# Nanobody mutations against ThimaDRAFT_0760

The target is the bacterial UPF0225 protein ThimaDRAFT_0760.

Target sequence: MKLLDQCPCGAAAQYPACCGRYLDADLLADTAEALMRSRYVAYVRGRTDYLLRTWHPSTRPPMLDLEGSEPVRWLGLQVRRVEAGGADDRHGIVEFVARYKVGGRAHRLHETSRFAREEGRWFYVDAMV

Starting nanobody, numbered sequentially along the chain: QVQLQESGGGLVQAGGSLRLSCAASGGTDSIYMMGWFRQAPGKEREFVAASRWSSGTTYYADSVRGRFTISRDNAKNTVYLEMNSLKPEDTAVYYCAALTNPMLGGMSPHNVKFWGQGTQVTVSS

This is the structural model for those sequences.
């Protein structure tokens, strides 16, 4: 019997049946919210490969360094608002708050993120103001 | 909202040095990285240098590595760019930039939301 591995994205599901479907299997996120939650979990788990391949090419950084001398420790995610981004949409907006620690200090990240669907795949594009 | 104010630009002869400063105000507790971009006439804004706010880890564009040094003073919410061995091709408007989102991992013109007004650096031959 395996220990239960609760999904860090805040959904009431275990990781393998939640974001693990996207990070560890071939399932593609079908909504902007699902992609956003899976990308948060990818930050928690240091999955830079997943982050880069789900980043829209027009805004993708050439590399992503998550292992710096003072790594970010993620403490939780709350999705606040979803605008469009459904299974039949080509664009989506997800507003969220993520809490984290770096350098011994706690912080809140409050972001409204834009997503686009191209050739059947959702991508993170960038943050709105 | 983070607000950024650059200073220190000017005219200098090739081989010379300048020191740019950028003071941050408003919401500075949320700063994850600060850094510098530059834009020459007719060109796109390009990355120059950045520093992680907490650790001080530094990053440089290849074109400036070894000649420019970024540093920060957390108490003053200020970053500095010491530019040495300046070349005419360094002529540009230099923009201070800030990231408040650690998910971005690095700076690009598309990821940065907080910019200063820019300061002109002109390197004469």

All structures and binding outcomes here are computed, not measured.

## Across the three binding loops

What does Tyr32Asn + Thr57Ser, in CDR1 and CDR2, do to the starting design? Predicted affinity decreases. In the parent (the best design so far), Tyr32 rests against the target's Val72, while Thr57 has no lasting contact. The mutant cannot be placed reliably on the target. Losing the aromatic ring is a plausible cause, but neither mutation is tested alone.

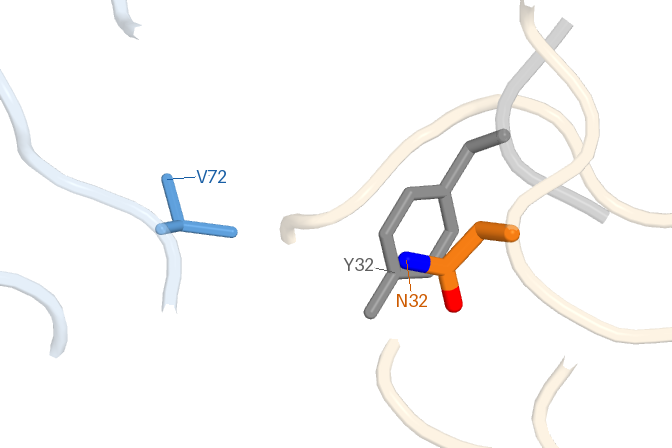
Tyr32Asn near the target's Val72, with the old side chain gray, the new one orange and target residues blue. Here and below, any dashes link polar atoms that lie close in one sampled model; the text follows the consensus of the predictions, so the two can differ.

How does Tyr32Thr + Pro102Trp, in CDR1 and CDR3, fare? It underperforms badly in silico. The parent's Pro102 lies against the target's Trp74 and Tyr100, and the mutant has no trustworthy bound structure. Tryptophan may be too bulky here, though Tyr32 is lost as well.

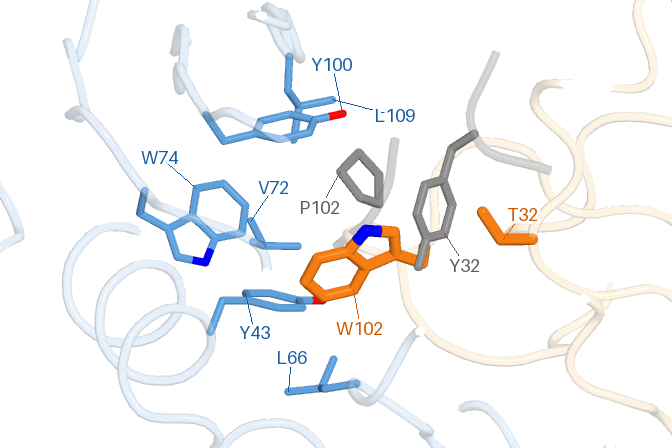
Pro102Trp + Tyr32Thr with the target's Tyr43, Leu66, Val72, Trp74, Tyr100 and Leu109.

What about Arg52His + Ser55Tyr in CDR2? The pair is expected to hurt. Arg52 hydrogen-bonds to the backbone of the target's Asp65, and the backbone of Ser55 bonds to the target's Glu70. The mutant's placement is uncertain, but histidine may lack arginine's reach, or tyrosine may crowd the loop.

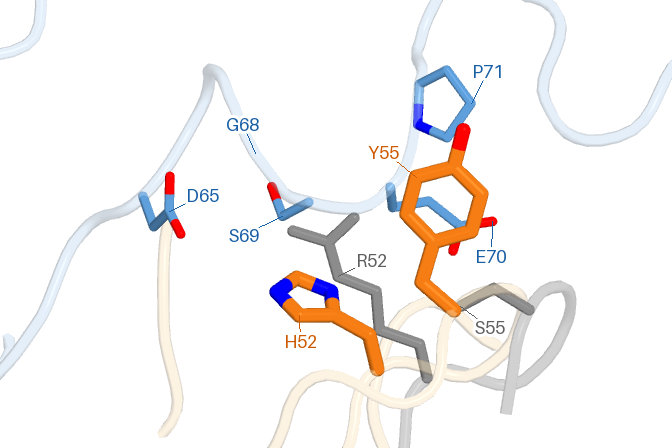
Arg52His + Ser55Tyr with the target's Asp65 and Gly68 through Pro71.

Does Leu104Ile in CDR3 matter? Predicted affinity is about the same. Isoleucine keeps leucine's contact with the target's Trp55, and adds packing on Tyr124 and a backbone hydrogen bond to Tyr43. The binder's Arg52 and Ser54 each lose a hydrogen bond, so gains and losses may cancel. Leucine stays.

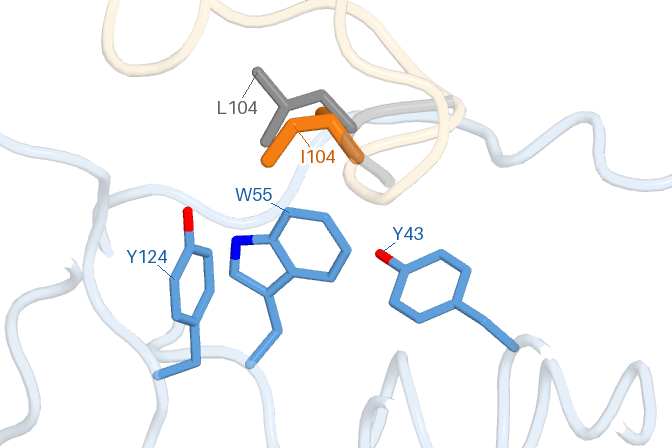
Leu104Ile with the target's Tyr43, Trp55 and Tyr124.

What follows from Asp29Ser in CDR1? It performs much like the parent in silico. Aspartate forms a salt bridge with the target's Arg105, whereas serine only grazes Arg105 and His107. The bridge apparently contributes little, as is common when charges are exposed to water. The parent is unchanged.

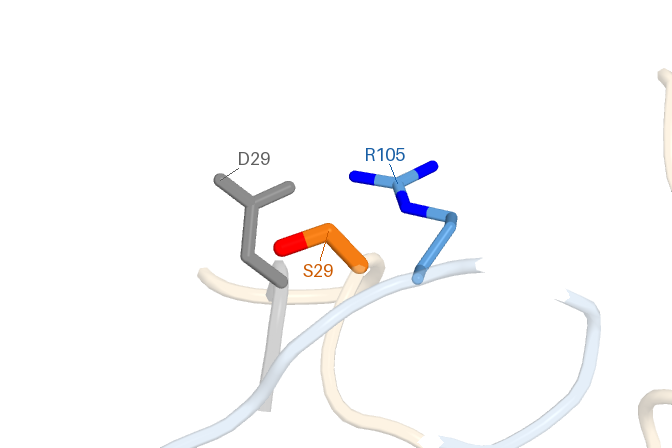
Asp29Ser with the target's Arg105.

## Along CDR3

What is the effect of Asn111Tyr? Predicted affinity increases. Asparagine only brushes the target's Trp55. Tyrosine packs against Trp55, Thr59 and Asp126 and hydrogen-bonds to the first two, so its ring and hydroxyl seem to suit this partly polar surface. The binder's Asp29 loses its salt bridge, again suggesting it is dispensable. This mutant becomes the parent.

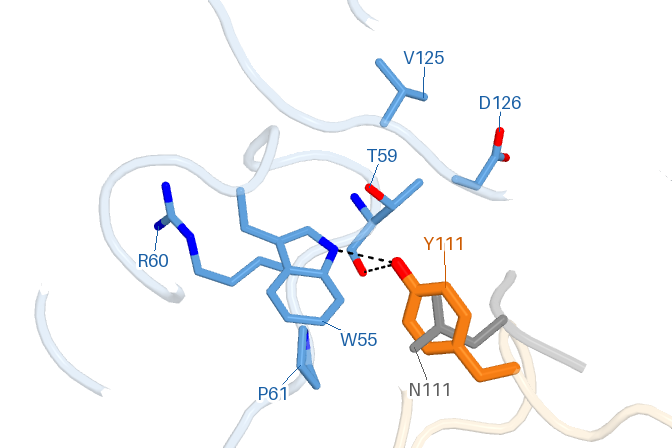
Asn111Tyr with the target's Trp55, Thr59, Arg60, Pro61, Val125 and Asp126.

How does Gly106Thr + Tyr111Ser compare? Predicted affinity hardly moves. Threonine, like glycine, only skims the target's Pro61 and Met63. Serine gives up all of tyrosine's steady contacts, while the binder's His110 gains a hydrogen bond to the backbone of the target's Ser58. The contacts do not readily explain why so little is lost, and neither mutation is kept.

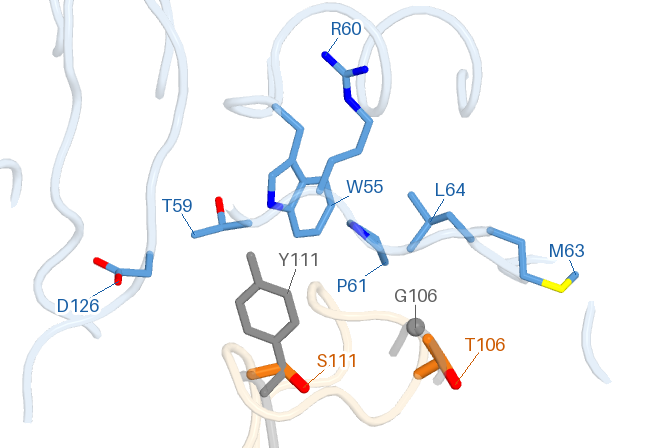
Tyr111Ser + Gly106Thr with the target's Trp55, Thr59, Arg60, Pro61, Met63, Leu64 and Asp126.

What does Asn101His do on its own? Predicted affinity is far lower. Asparagine packs against the target's Leu109 and hydrogen-bonds to its Glu111. With histidine, no dependable complex emerges. The larger ring probably cannot satisfy both partners in the space available.

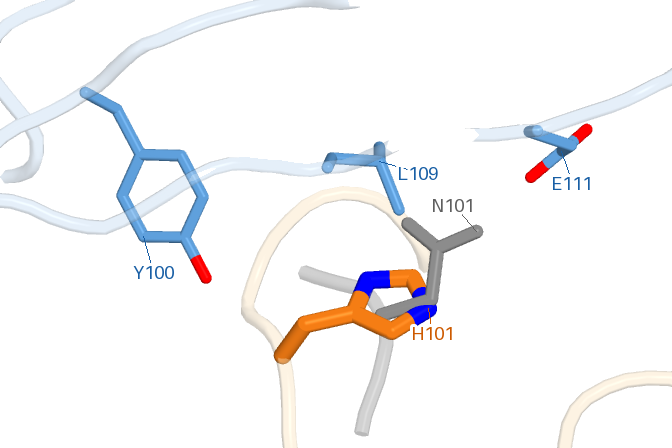
Asn101His with the target's Tyr100, Leu109 and Glu111.

And Leu104Tyr + Gly106Thr? This pair outperforms the parent in silico. Leucine touches the target's Trp55 and Tyr124. Tyrosine keeps the Trp55 contact and hydrogen-bonds to the target's Glu111 and Tyr124, which leucine's side chain cannot do. Thr106 now packs against the target's Met63, which glycine scarcely reached. Either mutation may contribute, and both are carried forward.

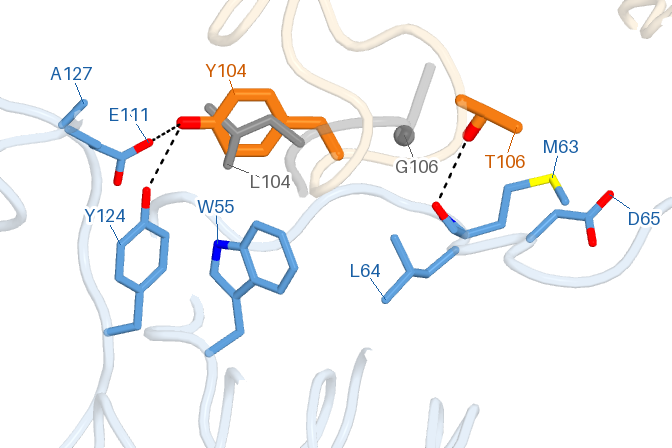
Leu104Tyr + Gly106Thr with the target's Trp55, Met63, Leu64, Asp65, Glu111, Tyr124 and Ala127.

Where does Ser108Asn leave the design? Predicted affinity is lower. Serine lightly touches the target's Pro62, and asparagine grazes Thr59 through Pro62 without forming a firm contact. A polar amide may be a poor match for two proline rings, though such faint contacts explain little.

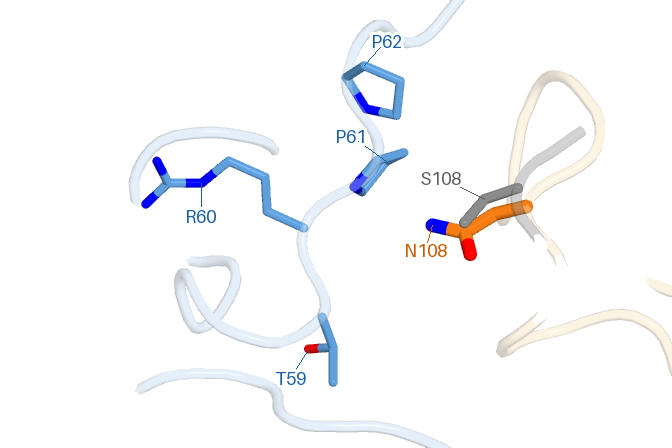
Ser108Asn with the target's Thr59, Arg60, Pro61 and Pro62.

What comes of Met103Leu + Tyr111Ser? The combination is expected to hurt. Methionine nestles among the target's Tyr43, Trp74, Phe96 and Leu109, but branched leucine no longer reaches Phe96. Serine again loses the tyrosine's contacts, and the binder's Asn101 and Tyr104 both lose their hydrogen bonds to the target's Glu111. Since Tyr111Ser was tolerated in an earlier pairing, suspicion falls on leucine, but this trial does not isolate it.

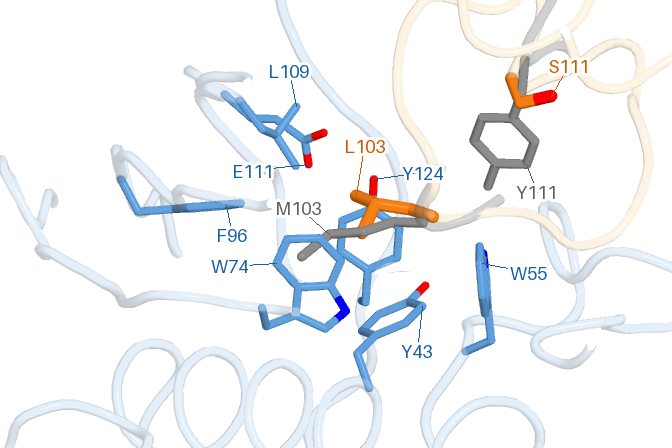
Met103Leu + Tyr111Ser with the target's Tyr43, Trp55, Trp74, Phe96, Leu109, Glu111 and Tyr124.

How does Ser54Thr + Asn101His, spanning CDR2 and CDR3, perform? Predicted affinity decreases sharply. In the parent, Ser54 hydrogen-bonds to the target's Glu70, and Asn101 holds Leu109 and Glu111. The mutant cannot be positioned with confidence. Asn101His alone had the same effect, so it is probably enough to explain this one.

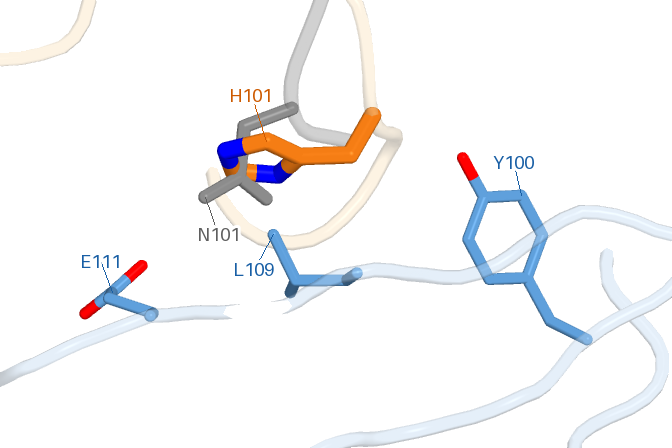
Asn101His with the target's Tyr100, Leu109 and Glu111.

Does Pro102Leu change the picture? It is expected to hurt severely. Proline packs against the target's Val72, Trp74 and Tyr100. Leucine keeps the two aromatic contacts, but both it and the binder's Tyr32 lose Val72. Together with the tryptophan trial, this suggests that proline's compact ring and constrained backbone matter more than hydrophobic bulk.

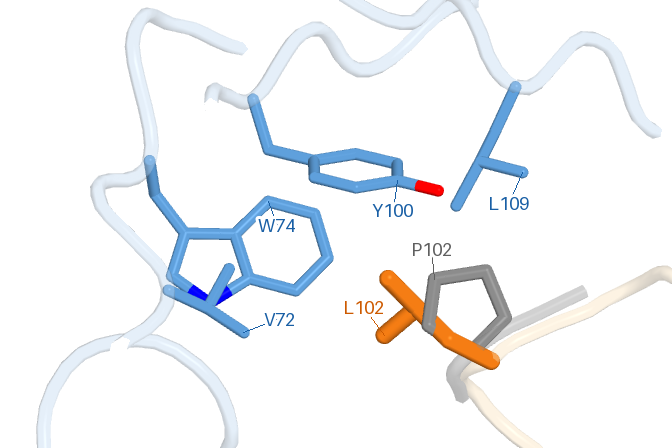
Pro102Leu with the target's Val72, Trp74, Tyr100 and Leu109.

## CDR2 and CDR3 together

What happens with Ser55Gly + Ser108Thr? Predicted affinity is higher. In this parent, Ser55 makes only glancing contact with the target's Ser69 and Glu70. Glycine forms backbone hydrogen bonds to both, perhaps because it lets the loop bend more freely. Thr108 packs against the target's Pro61 and Pro62, where its extra methyl group may offer the nonpolar surface that serine and asparagine lack. Their separate effects are unknown, and both join the parent.

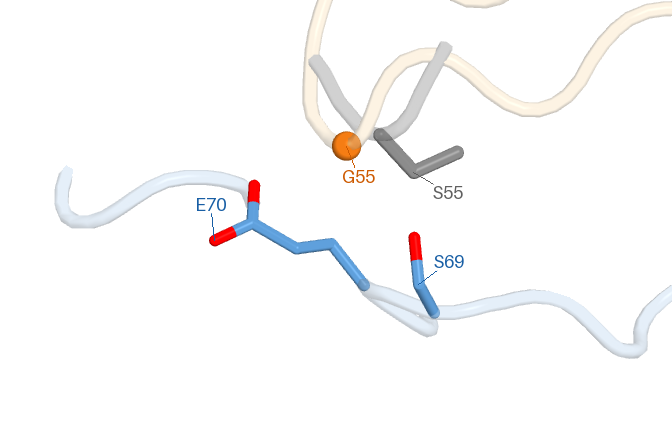
Ser55Gly with the target's Ser69 and Glu70.

What is the result of Thr100Ser + Tyr104Thr in CDR3? It underperforms in silico. The binder's residue 100 is only at the fringe of the target's Tyr100 either way. Thr104, however, loses tyrosine's packing on the target's Trp55 and Tyr124 and its hydrogen bonds to Glu111 and Tyr124. This is the likelier cause, as a hydroxyl on so short a side chain probably cannot reach these partners.

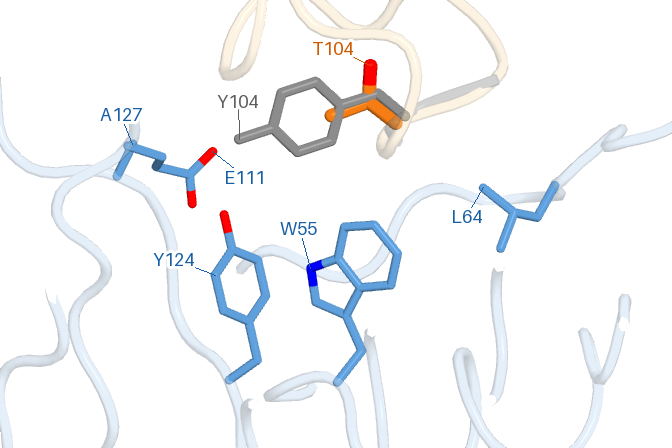
Tyr104Thr with the target's Trp55, Leu64, Glu111, Tyr124 and Ala127.

How about Ser54Thr + Gly105Leu? Predicted affinity decreases. Thr54 keeps serine's contact with the target's Glu70 and adds Val102. Leu105 presses against the target's Asp65 and Leu66, which glycine hardly touched. Meanwhile the binder's Pro102 loses Val72, so the added bulk may shift CDR3, though neither mutation can be singled out.

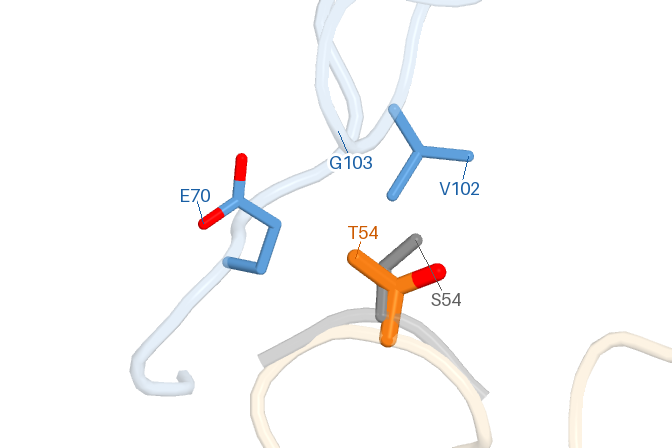
Ser54Thr with the target's Glu70, Val102 and Gly103.

What does Ser54Gly + Thr57Ser do in CDR2? These mutations are expected to hurt. Gly54 largely loses serine's contact with the target's Glu70, while Ser57 gains a hydrogen bond, which threonine lacked, to the backbone of the target's Ser69. The binder's Arg52 trades its bonds to the Asp65 and Glu67 backbones for one to Glu70, and Gly55 loses its bond to Ser69. The loop appears to rearrange at a net cost.

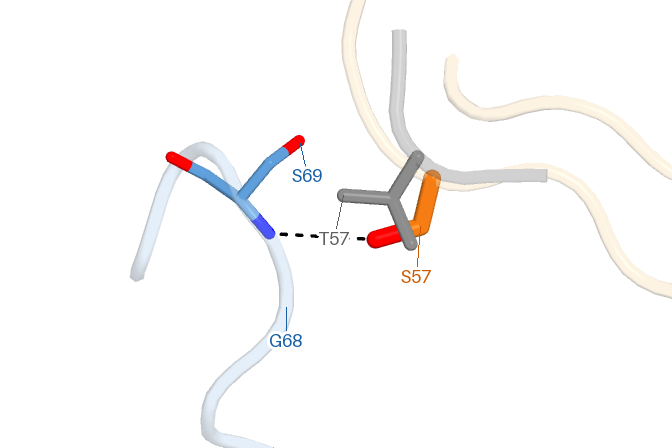
Thr57Ser with the target's Gly68 and Ser69.

## The whole interface

The best design carries Ser55Gly + Leu104Tyr + Gly106Thr + Ser108Thr + Asn111Tyr. Its predicted affinity is far higher than that of the starting design, and its interface is modelled with confidence.

Final sequence: QVQLQESGGGLVQAGGSLRLSCAASGGTDSIYMMGWFRQAPGKEREFVAASRWSGGTTYYADSVRGRFTISRDNAKNTVYLEMNSLKPEDTAVYYCAALTNPMYGTMTPHYVKFWGQGTQVTVSS

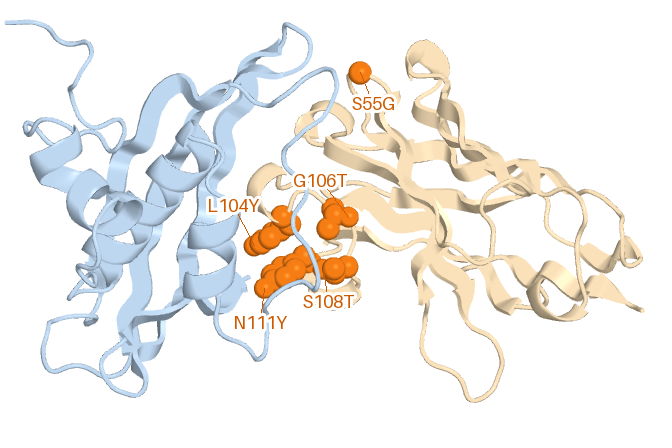
The final complex, with the target pale blue, the binder pale orange and side chains that differ from the start as orange spheres.

The predictions favor keeping the core of the binder's CDR3. It has a small amide at 101 for the target's Leu109 and Glu111, and proline at 102 against Val72, Trp74 and Tyr100. Less certainly, it needs flexible methionine at 103 to reach Phe96.

Around that core, they favor tyrosines at binder positions 104 and 111, which combine packing on the target's Trp55 with hydrogen bonds, although serine at 111 was tolerated in one pairing. The threonines at 106 and 108, near the target's Pro61 to Met63, have support only from paired mutations. The same holds for keeping the binder's Tyr32 against Val72, and for Arg52, Ser54 and Gly55 along the target's Asp65 to Glu70 loop.

The predictions argue most strongly against histidine at binder position 101 and larger side chains at 102. They also disfavor asparagine at 108 and, more tentatively, a short side chain at 104 or bulk at 55 or 105. The salt bridge to the target's Arg105 appears optional.